# Changes to a minibinder against a bacterial NIPSNAP protein

Target, a bacterial NIPSNAP protein: MIVYIEYISRRPGISIEHFHAIAGAGQTGWAKQYGDDELVLNLGRTWRIGPEPEYLAVWLNRKAGVELLGEWERAFRSGEADAFEKPMEVVGRLDRAGFYRPLREPVAGRVGPYYAEYLDFAPGATPEEVSEFFDKRAAGHPELRLHVVADRIGHLGPDPRCIAVWGLPDYAHLDEIASELQDVTAPVVLRTAGVYANLGEEIL

Starting binder: GGEAKALIKELADQLEKVKPETGPAVAYYFAPFAEFMAGEMEDPDDKKKLEDLAEDLKEAIKKGLAKKEIVKMMRDNYVNQ

Predicted complex (target, then binder):
Amino acid sequence: MIVYIEYISRRPGISIEHFHAIAGAGQTGWAKQYGDDELVLNLGRTWRIGPEPEYLAVWLNRKAGVELLGEWERAFRSGEADAFEKPMEVVGRLDRAGFYRPLREPVAGRVGPYYAEYLDFAPGATPEEVSEFFDKRAAGHPELRLHVVADRIGHLGPDPRCIAVWGLPDYAHLDEIASELQDVTAPVVLRTAGVYANLGEEIL
Amino acid sequence: GGEAKALIKELADQLEKVKPETGPAVAYYFAPFAEFMAGEMEDPDDKKKLEDLAEDLKEAIKKGLAKKEIVKMMRDNYVNQ
Repeated sequence: MIVYIEYISRRPGISIEHFHAIAGAGQTGWAKQYGDDELVLNLGRTWRIGPEPEYLAVWLNRKAGVELLGEWERAFRSGEADAFEKPMEVVGRLDRAGFYRPLREPVAGRVGPYYAEYLDFAPGATPEEVSEFFDKRAAGHPELRLHVVADRIGHLGPDPRCIAVWGLPDYAHLDEIASELQDVTAPVVLRTAGVYANLGEEIL
Repeated sequence: GGEAKALIKELADQLEKVKPETGPAVAYYFAPFAEFMAGEMEDPDDKKKLEDLAEDLKEAIKKGLAKKEIVKMMRDNYVNQ
């Protein structure tokens, strides 16, 4: 089981409407073509709150690990993936990507708003301690949904090491979750965070 | 001219390579892409061809055409005239 996260920018001059239509439909088409690649979250940063780049797609494959790169390389070399890649290259750019181990069962999301936390592990913290910490946090926020807690595999992706994505019922809940890690001792260190909306309807 | 024809040939070739069951989803994706590319064309004939393609793809999806039928339509109407 592996999580793959794409960090995507919209090219200058491309309208938000065209980017959303092309990116959303293309990613949906990929998931249909390669049914083992599940699109968990497809997020666009809102209100310029959060790091660049402005878009992220969270993928889950339940049957593979990092060897998935070989299968994707084969699809690209054969031209089979061109239908998904070439239109996307015109409107956006894959800036960064990473492979992660999920520390919790990922839960697909369709309706936001979303809050993403970009975290390092505190010195000496283990994946098990981080997982338990997020279990406890999720239990303390019964109105929120913790969609993903992903731990980067080694250095096979960007810093920081860990990403957690929360679904909110509305923006009124944002302060509660955004303030929780301020001035606390935890097995994680919050480096930055972002506020996101769902990019497409057909994630699920 | 000729830019629209070349692009539409590439799209048809790409569509032909996907699994048959995925064809309509990819065609749905090609429609907004064709609209975007029509806006980028300087030649009025190229622009019109891509606008017409976008409408044909939307109609093909609405009618429930299979991948093979969509690829044939793209080639017959825009590439092999």

All structures here are computer models, and every effect on binding is predicted from them rather than measured.

## Glutamate in place of Tyr29

The binder's Tyr29, in helix 2, touches target Ile22, Ala25, Gly26, Phe84 and Pro87, and hydrogen-bonds to the backbone of Phe84 and Met88. Relative to the starting design, glutamate makes a far poorer predicted binder. No reliable bound structure emerges. Replacing a ring with a charge in these largely nonpolar surroundings is probably costly.

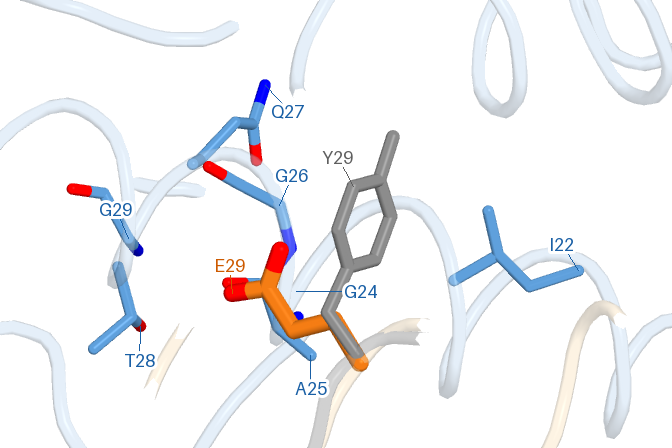
Glutamate in place of Tyr29, overlaid on the earlier pose near target Ile22, Ala25 and Gly26, with the old side chain gray, the new one orange and target residues blue. Here and below, any dashes link polar atoms that lie close in one sampled model; only those that persist from model to model count as bonds in the text.

## Asparagine in place of Phe30

The binder's Phe30 rests against target Ala83 and Pro87. The predicted binding verdict for asparagine is steady, so the starting design remains the incumbent. Asn30 holds no consistent contact. Elsewhere, binder Thr22 gains target Phe84 and binder Phe36 loses target Val91. The ring at position 30 appears dispensable.

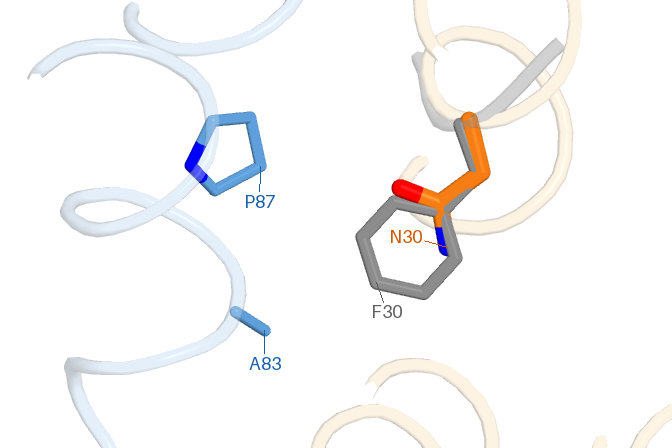
Asparagine in place of Phe30, with target Ala83 and Pro87.

## Threonine in place of Lys17

The binder's Lys17, in helix 1, touches target Gly79. The threonine candidate is predicted to bind worse, and its placement is uncertain. Threonine may lack the reach and positive charge that suit the target's nearby acidic residues.

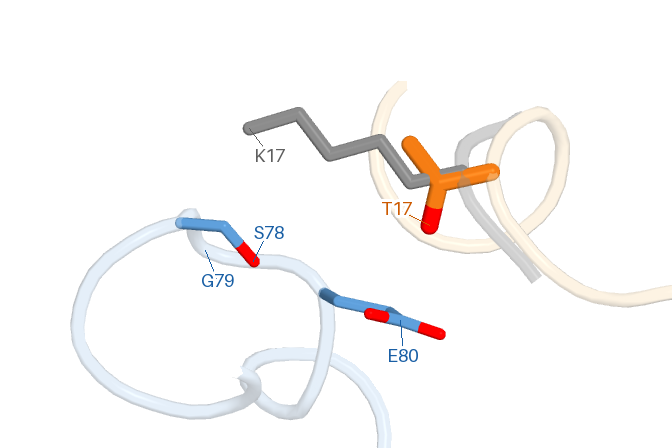
Threonine in place of Lys17, with target Ser78, Gly79 and Glu80.

## Alanine in place of Val18

The binder's Val18, in the loop between helices 1 and 2, leans on target Phe84. Next to the incumbent, the alanine candidate binds worse in the prediction. It has no dependable docked position. A lone methyl group probably covers too little of the target's ring.

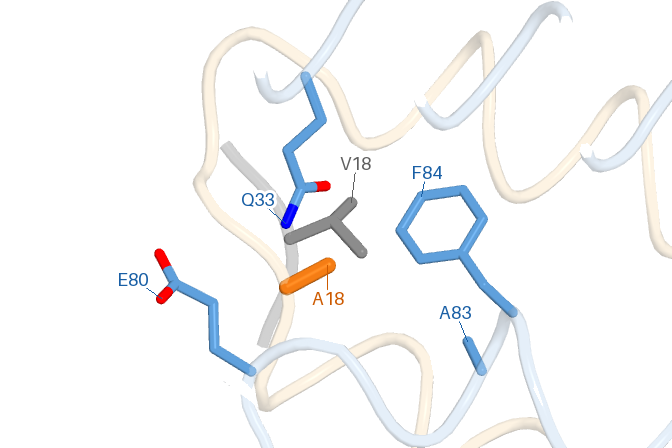
Alanine in place of Val18, with target Gln33, Glu80, Ala83 and Phe84.

## Methionine in place of Phe33

The binder's Phe33, in helix 2, sits against target Ile22, Pro87 and Val90. Carrying methionine, the binder is expected to bind far worse than the incumbent. The complex cannot be modelled with confidence. Although nonpolar, a flexible chain may be a poor substitute for a flat, rigid ring.

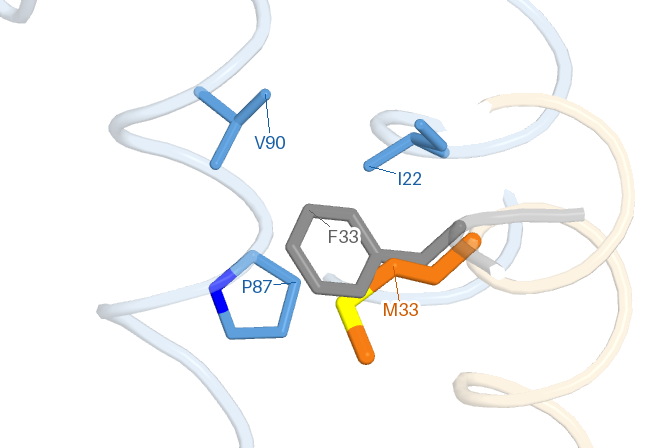
Methionine in place of Phe33, with target Ile22, Pro87 and Val90.

## Serine in place of Lys19

The binder's loop residue Lys19 lies against target Gln33, with hydrogen bonds involving the backbone of each. Predicted binding after the change to serine is much reduced. No clear binding arrangement appears. Serine is probably too short to reproduce lysine's fit along the glutamine.

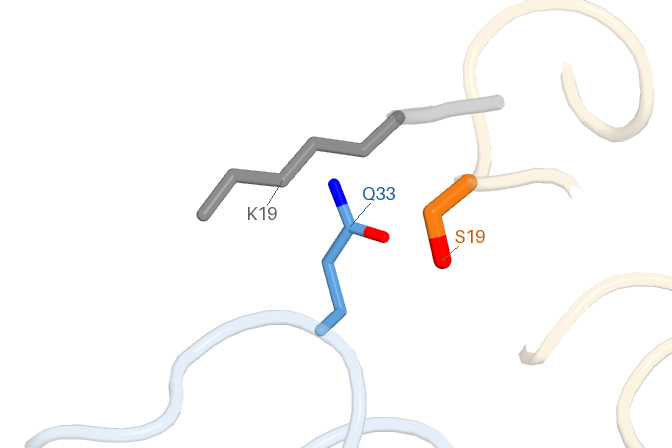
Serine in place of Lys19, with target Gln33.

## Leucine in place of Phe36

The binder's Phe36, in helix 2, touches target Ile14, His18, Val90 and Val91. Leucine makes an equivalent predicted binder, and the incumbent stays. Leu36 keeps Ile14 and His18 but misses both valines, while binder Thr22 gains target Phe84. A smaller nonpolar group seems sufficient here.

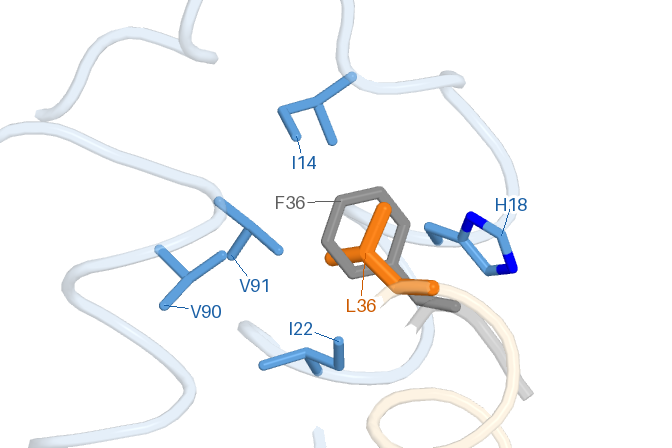
Leucine in place of Phe36, with target Ile14, His18, Val90 and Val91.

## Phenylalanine in place of Val26

The binder's Val26, in helix 2, meets target Phe84. With phenylalanine, the computed verdict is worsened binding. The candidate finds no convincing position on the target, perhaps because the ring crowds a space that fits valine.

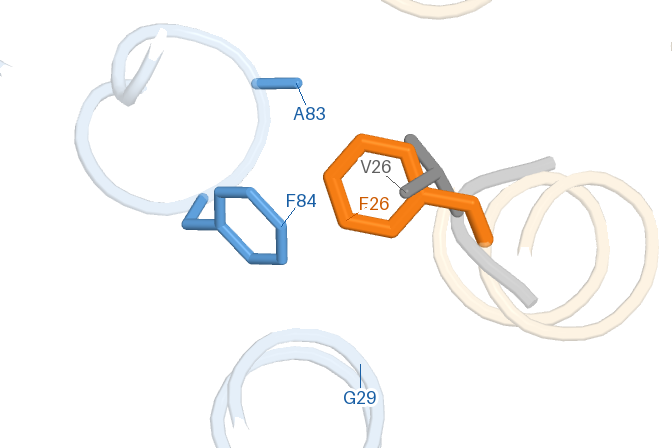
Phenylalanine in place of Val26, with target Gly29, Ala83 and Phe84.

## Arginine in place of Phe33

The binder's Phe33 covers the nonpolar patch of target Ile22, Pro87 and Val90. The arginine candidate is predicted to bind far worse, and its bound geometry is unresolved. Like methionine, arginine lacks the ring, and it also brings a charge that is probably hard to bury here.

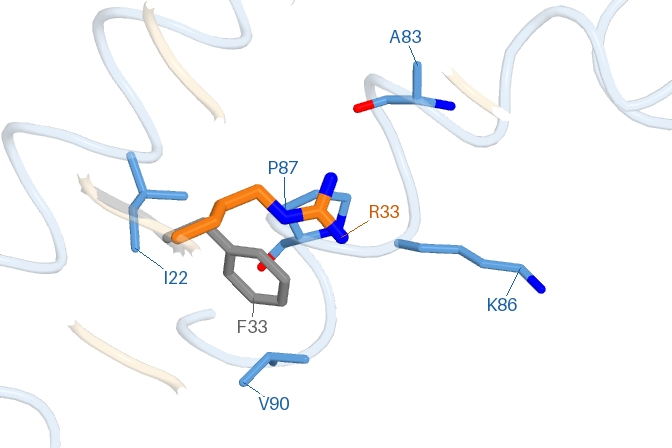
Arginine in place of Phe33, overlaid on the earlier pose near target Ile22, Pro87 and Val90.

## Asparagine in place of Gln14

The binder's Gln14, in helix 1, touches target Asp82 and Ala83. Next to the incumbent, the asparagine candidate is predicted to bind far better, and it becomes the new incumbent.

Asn14 keeps both partners, and the gains appear elsewhere. Binder Lys17 forms a salt bridge with target Asp82, binder Glu10 meets target Lys86, and binder Ala25 meets target Lys32. Shortening the amide side chain by one carbon may let helix 1 settle where its charges can find partners.

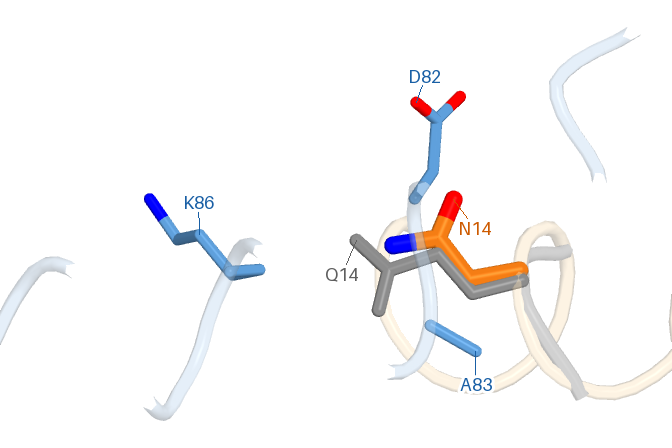
Asparagine in place of Gln14, with target Asp82, Ala83 and Lys86.

## Leucine in place of Asn14

The binder's Asn14 sits against target Asp82 and Ala83. Carrying leucine, the binder is expected to bind far worse than the incumbent. Leu14 keeps both contacts and adds target Lys86, but binder Glu10 loses that lysine and binder Lys17 loses its salt bridge. A nonpolar group seems to disrupt this charged neighborhood.

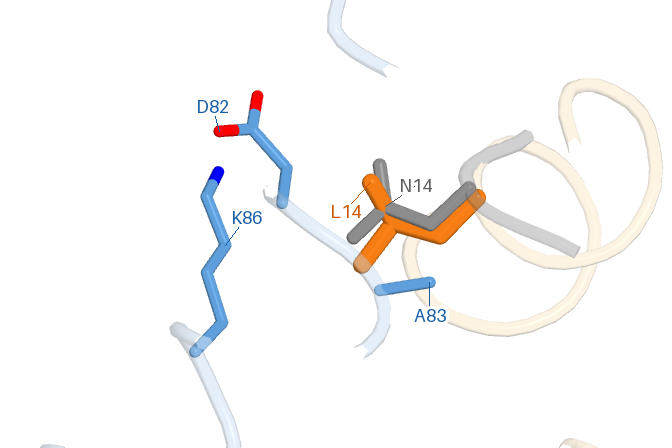
Leucine in place of Asn14, with target Asp82, Ala83 and Lys86.

## Valine in place of Tyr29

The binder's Tyr29 reaches from target Ile22 across to Phe84 and Met88. Modelled binding after the change to valine is reduced. Val29 touches only target Ala25 and Pro87, and the hydrogen bonds are gone. Together with glutamate, this suggests that the site needs tyrosine's ring and hydroxyl-tipped reach.

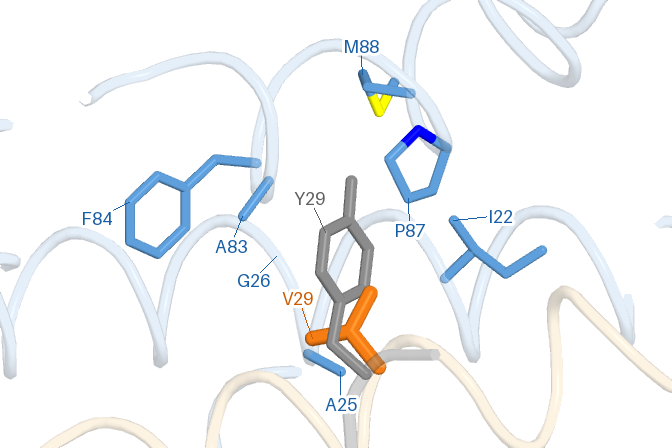
Valine in place of Tyr29, with target Ile22, Ala25, Phe84, Pro87 and Met88.

## Glutamine in place of Val18

The binder's Val18 contacts target Phe84. Relative to the incumbent, glutamine makes a far poorer predicted binder, with no trustworthy bound model. As both alanine and this longer, polar residue fall short, the spot probably calls for valine's compact nonpolar bulk.

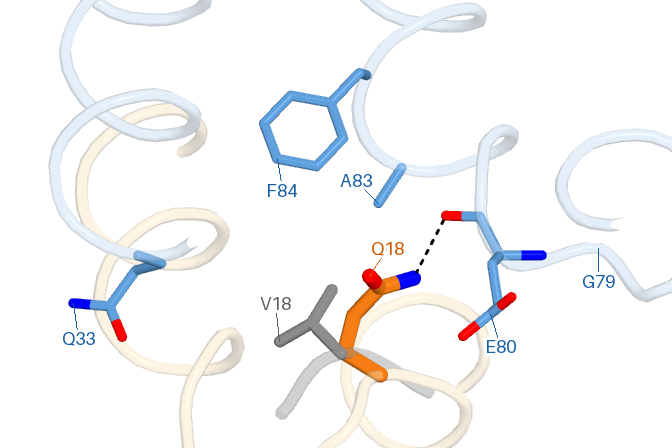
Glutamine in place of Val18, with target Gln33, Glu80, Ala83 and Phe84.

## Serine in place of Lys19, alongside Asn14

The binder's Lys19 hydrogen-bonds to target Gln33, now in a design containing Asn14. The predicted verdict for serine is greatly worsened binding. Again the docking is uncertain, suggesting that the gains along helix 1 cannot make up for shortening this loop residue.

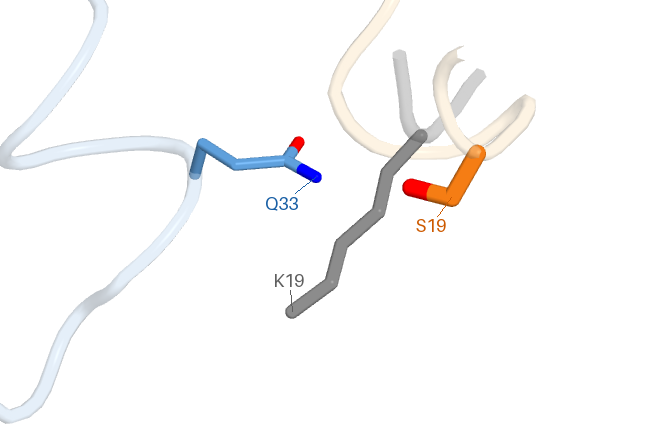
Serine in place of Lys19, with target Gln33.

## Asparagine in place of Tyr28

The binder's Tyr28, in helix 2, rests on target Ala25. The asparagine candidate is predicted to bind better and becomes the incumbent, with Asn14 retained. Asn28 only grazes the alanine, so the contacts do not explain the gain.

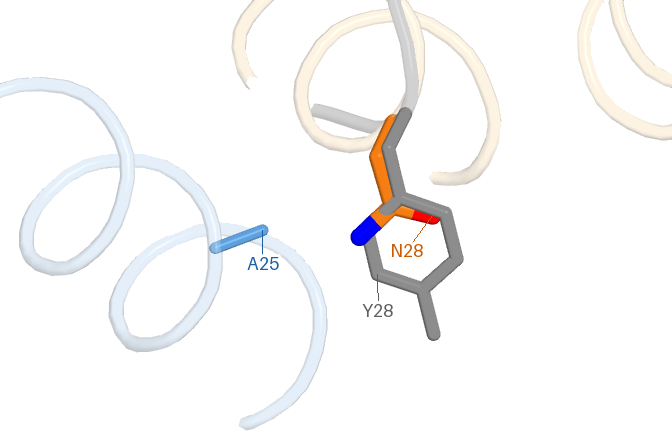
Asparagine in place of Tyr28, with target Ala25.

## Methionine in place of Asn14

The binder's Asn14 borders target Asp82 and Ala83. Next to the incumbent, the methionine candidate binds far worse in the prediction. Like leucine, Met14 adds target Lys86 while the pairings of binder Glu10 and Lys17 disappear. Binder Thr22 also gains target Phe84, and binder Phe36 loses target Val91. Position 14 apparently needs to be both short and polar.

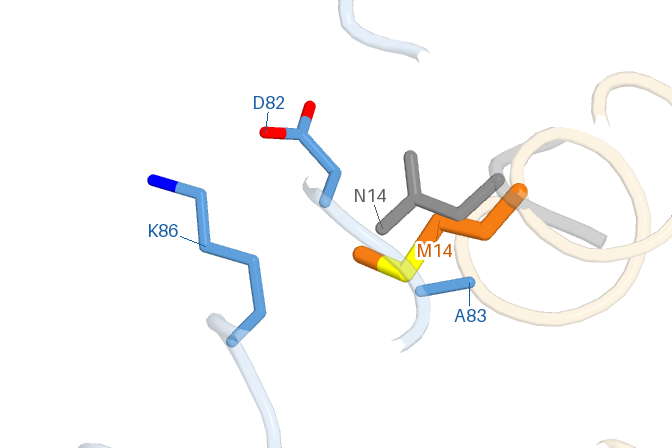
Methionine in place of Asn14, with target Asp82, Ala83 and Lys86.

## Tyrosine in place of Phe33

The binder's Phe33 nestles among target Ile22, Pro87 and Val90. Carrying tyrosine, the binder is expected to bind far worse than the incumbent. Tyr33 keeps all these partners, though binder Glu10 loses target Lys86. The contacts hardly explain so large a drop, but the added hydroxyl may be unwelcome on a nonpolar patch.

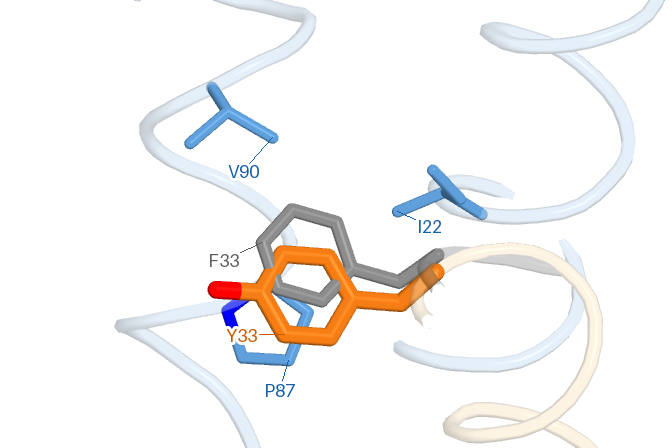
Tyrosine in place of Phe33, with target Ile22, Pro87 and Val90.

## Arginine in place of Lys19

The binder's Lys19 is paired with target Gln33. Computed binding after the change to arginine is reduced. Arg19 preserves the hydrogen bonds, adds target Tyr34 and forms a salt bridge with target Glu80. Binder Phe36 gains target Ile22, but binder Pro32 loses it, and binder Thr22 loses target Lys32. The bulkier side chain may shift helix 2 enough to outweigh the new contacts.

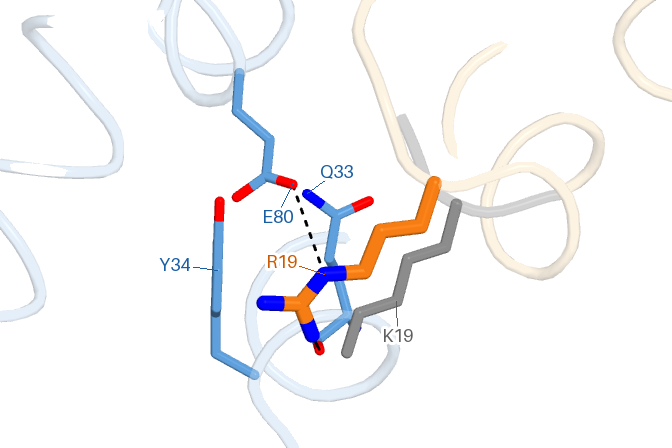
Arginine in place of Lys19, with target Gln33, Tyr34 and Glu80.

## The resulting design

The best design carries asparagine in place of both Gln14 and Tyr28. It is predicted to bind far better than the start, and its interface is modelled with confidence.

Final sequence: GGEAKALIKELADNLEKVKPETGPAVANYFAPFAEFMAGEMEDPDDKKKLEDLAEDLKEAIKKGLAKKEIVKMMRDNYVNQ

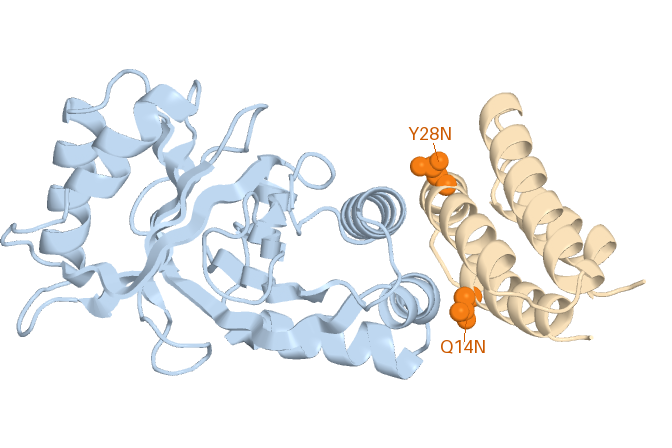
The whole final complex, with the target pale blue, the binder pale orange, and Asn14 and Asn28 as orange spheres.

## What this target wants

The predictions favor two aromatic anchors on the binder's helix 2. Tyrosine at 29 spans target Ile22 to Pro87 and hydrogen-bonds to the backbone, while phenylalanine at 33 covers target Ile22, Pro87 and Val90. Compact valines at binder positions 18 and 26 suit target Phe84, and lysine at 19 suits target Gln33.

On helix 1, they favor a short, polar asparagine at 14, with binder Glu10 and Lys17 forming salt bridges to target Lys86 and Asp82 in the final model. Asparagine is also preferred to tyrosine at binder position 28. Positions 30 and 36 are more forgiving, accepting asparagine and leucine respectively.

The predictions argue against charge at either anchor, nonpolar chains at 14, and shortening Lys17 or Lys19. Even close substitutes, such as tyrosine at 33 or arginine at 19, lower predicted binding despite keeping or adding contacts of their own.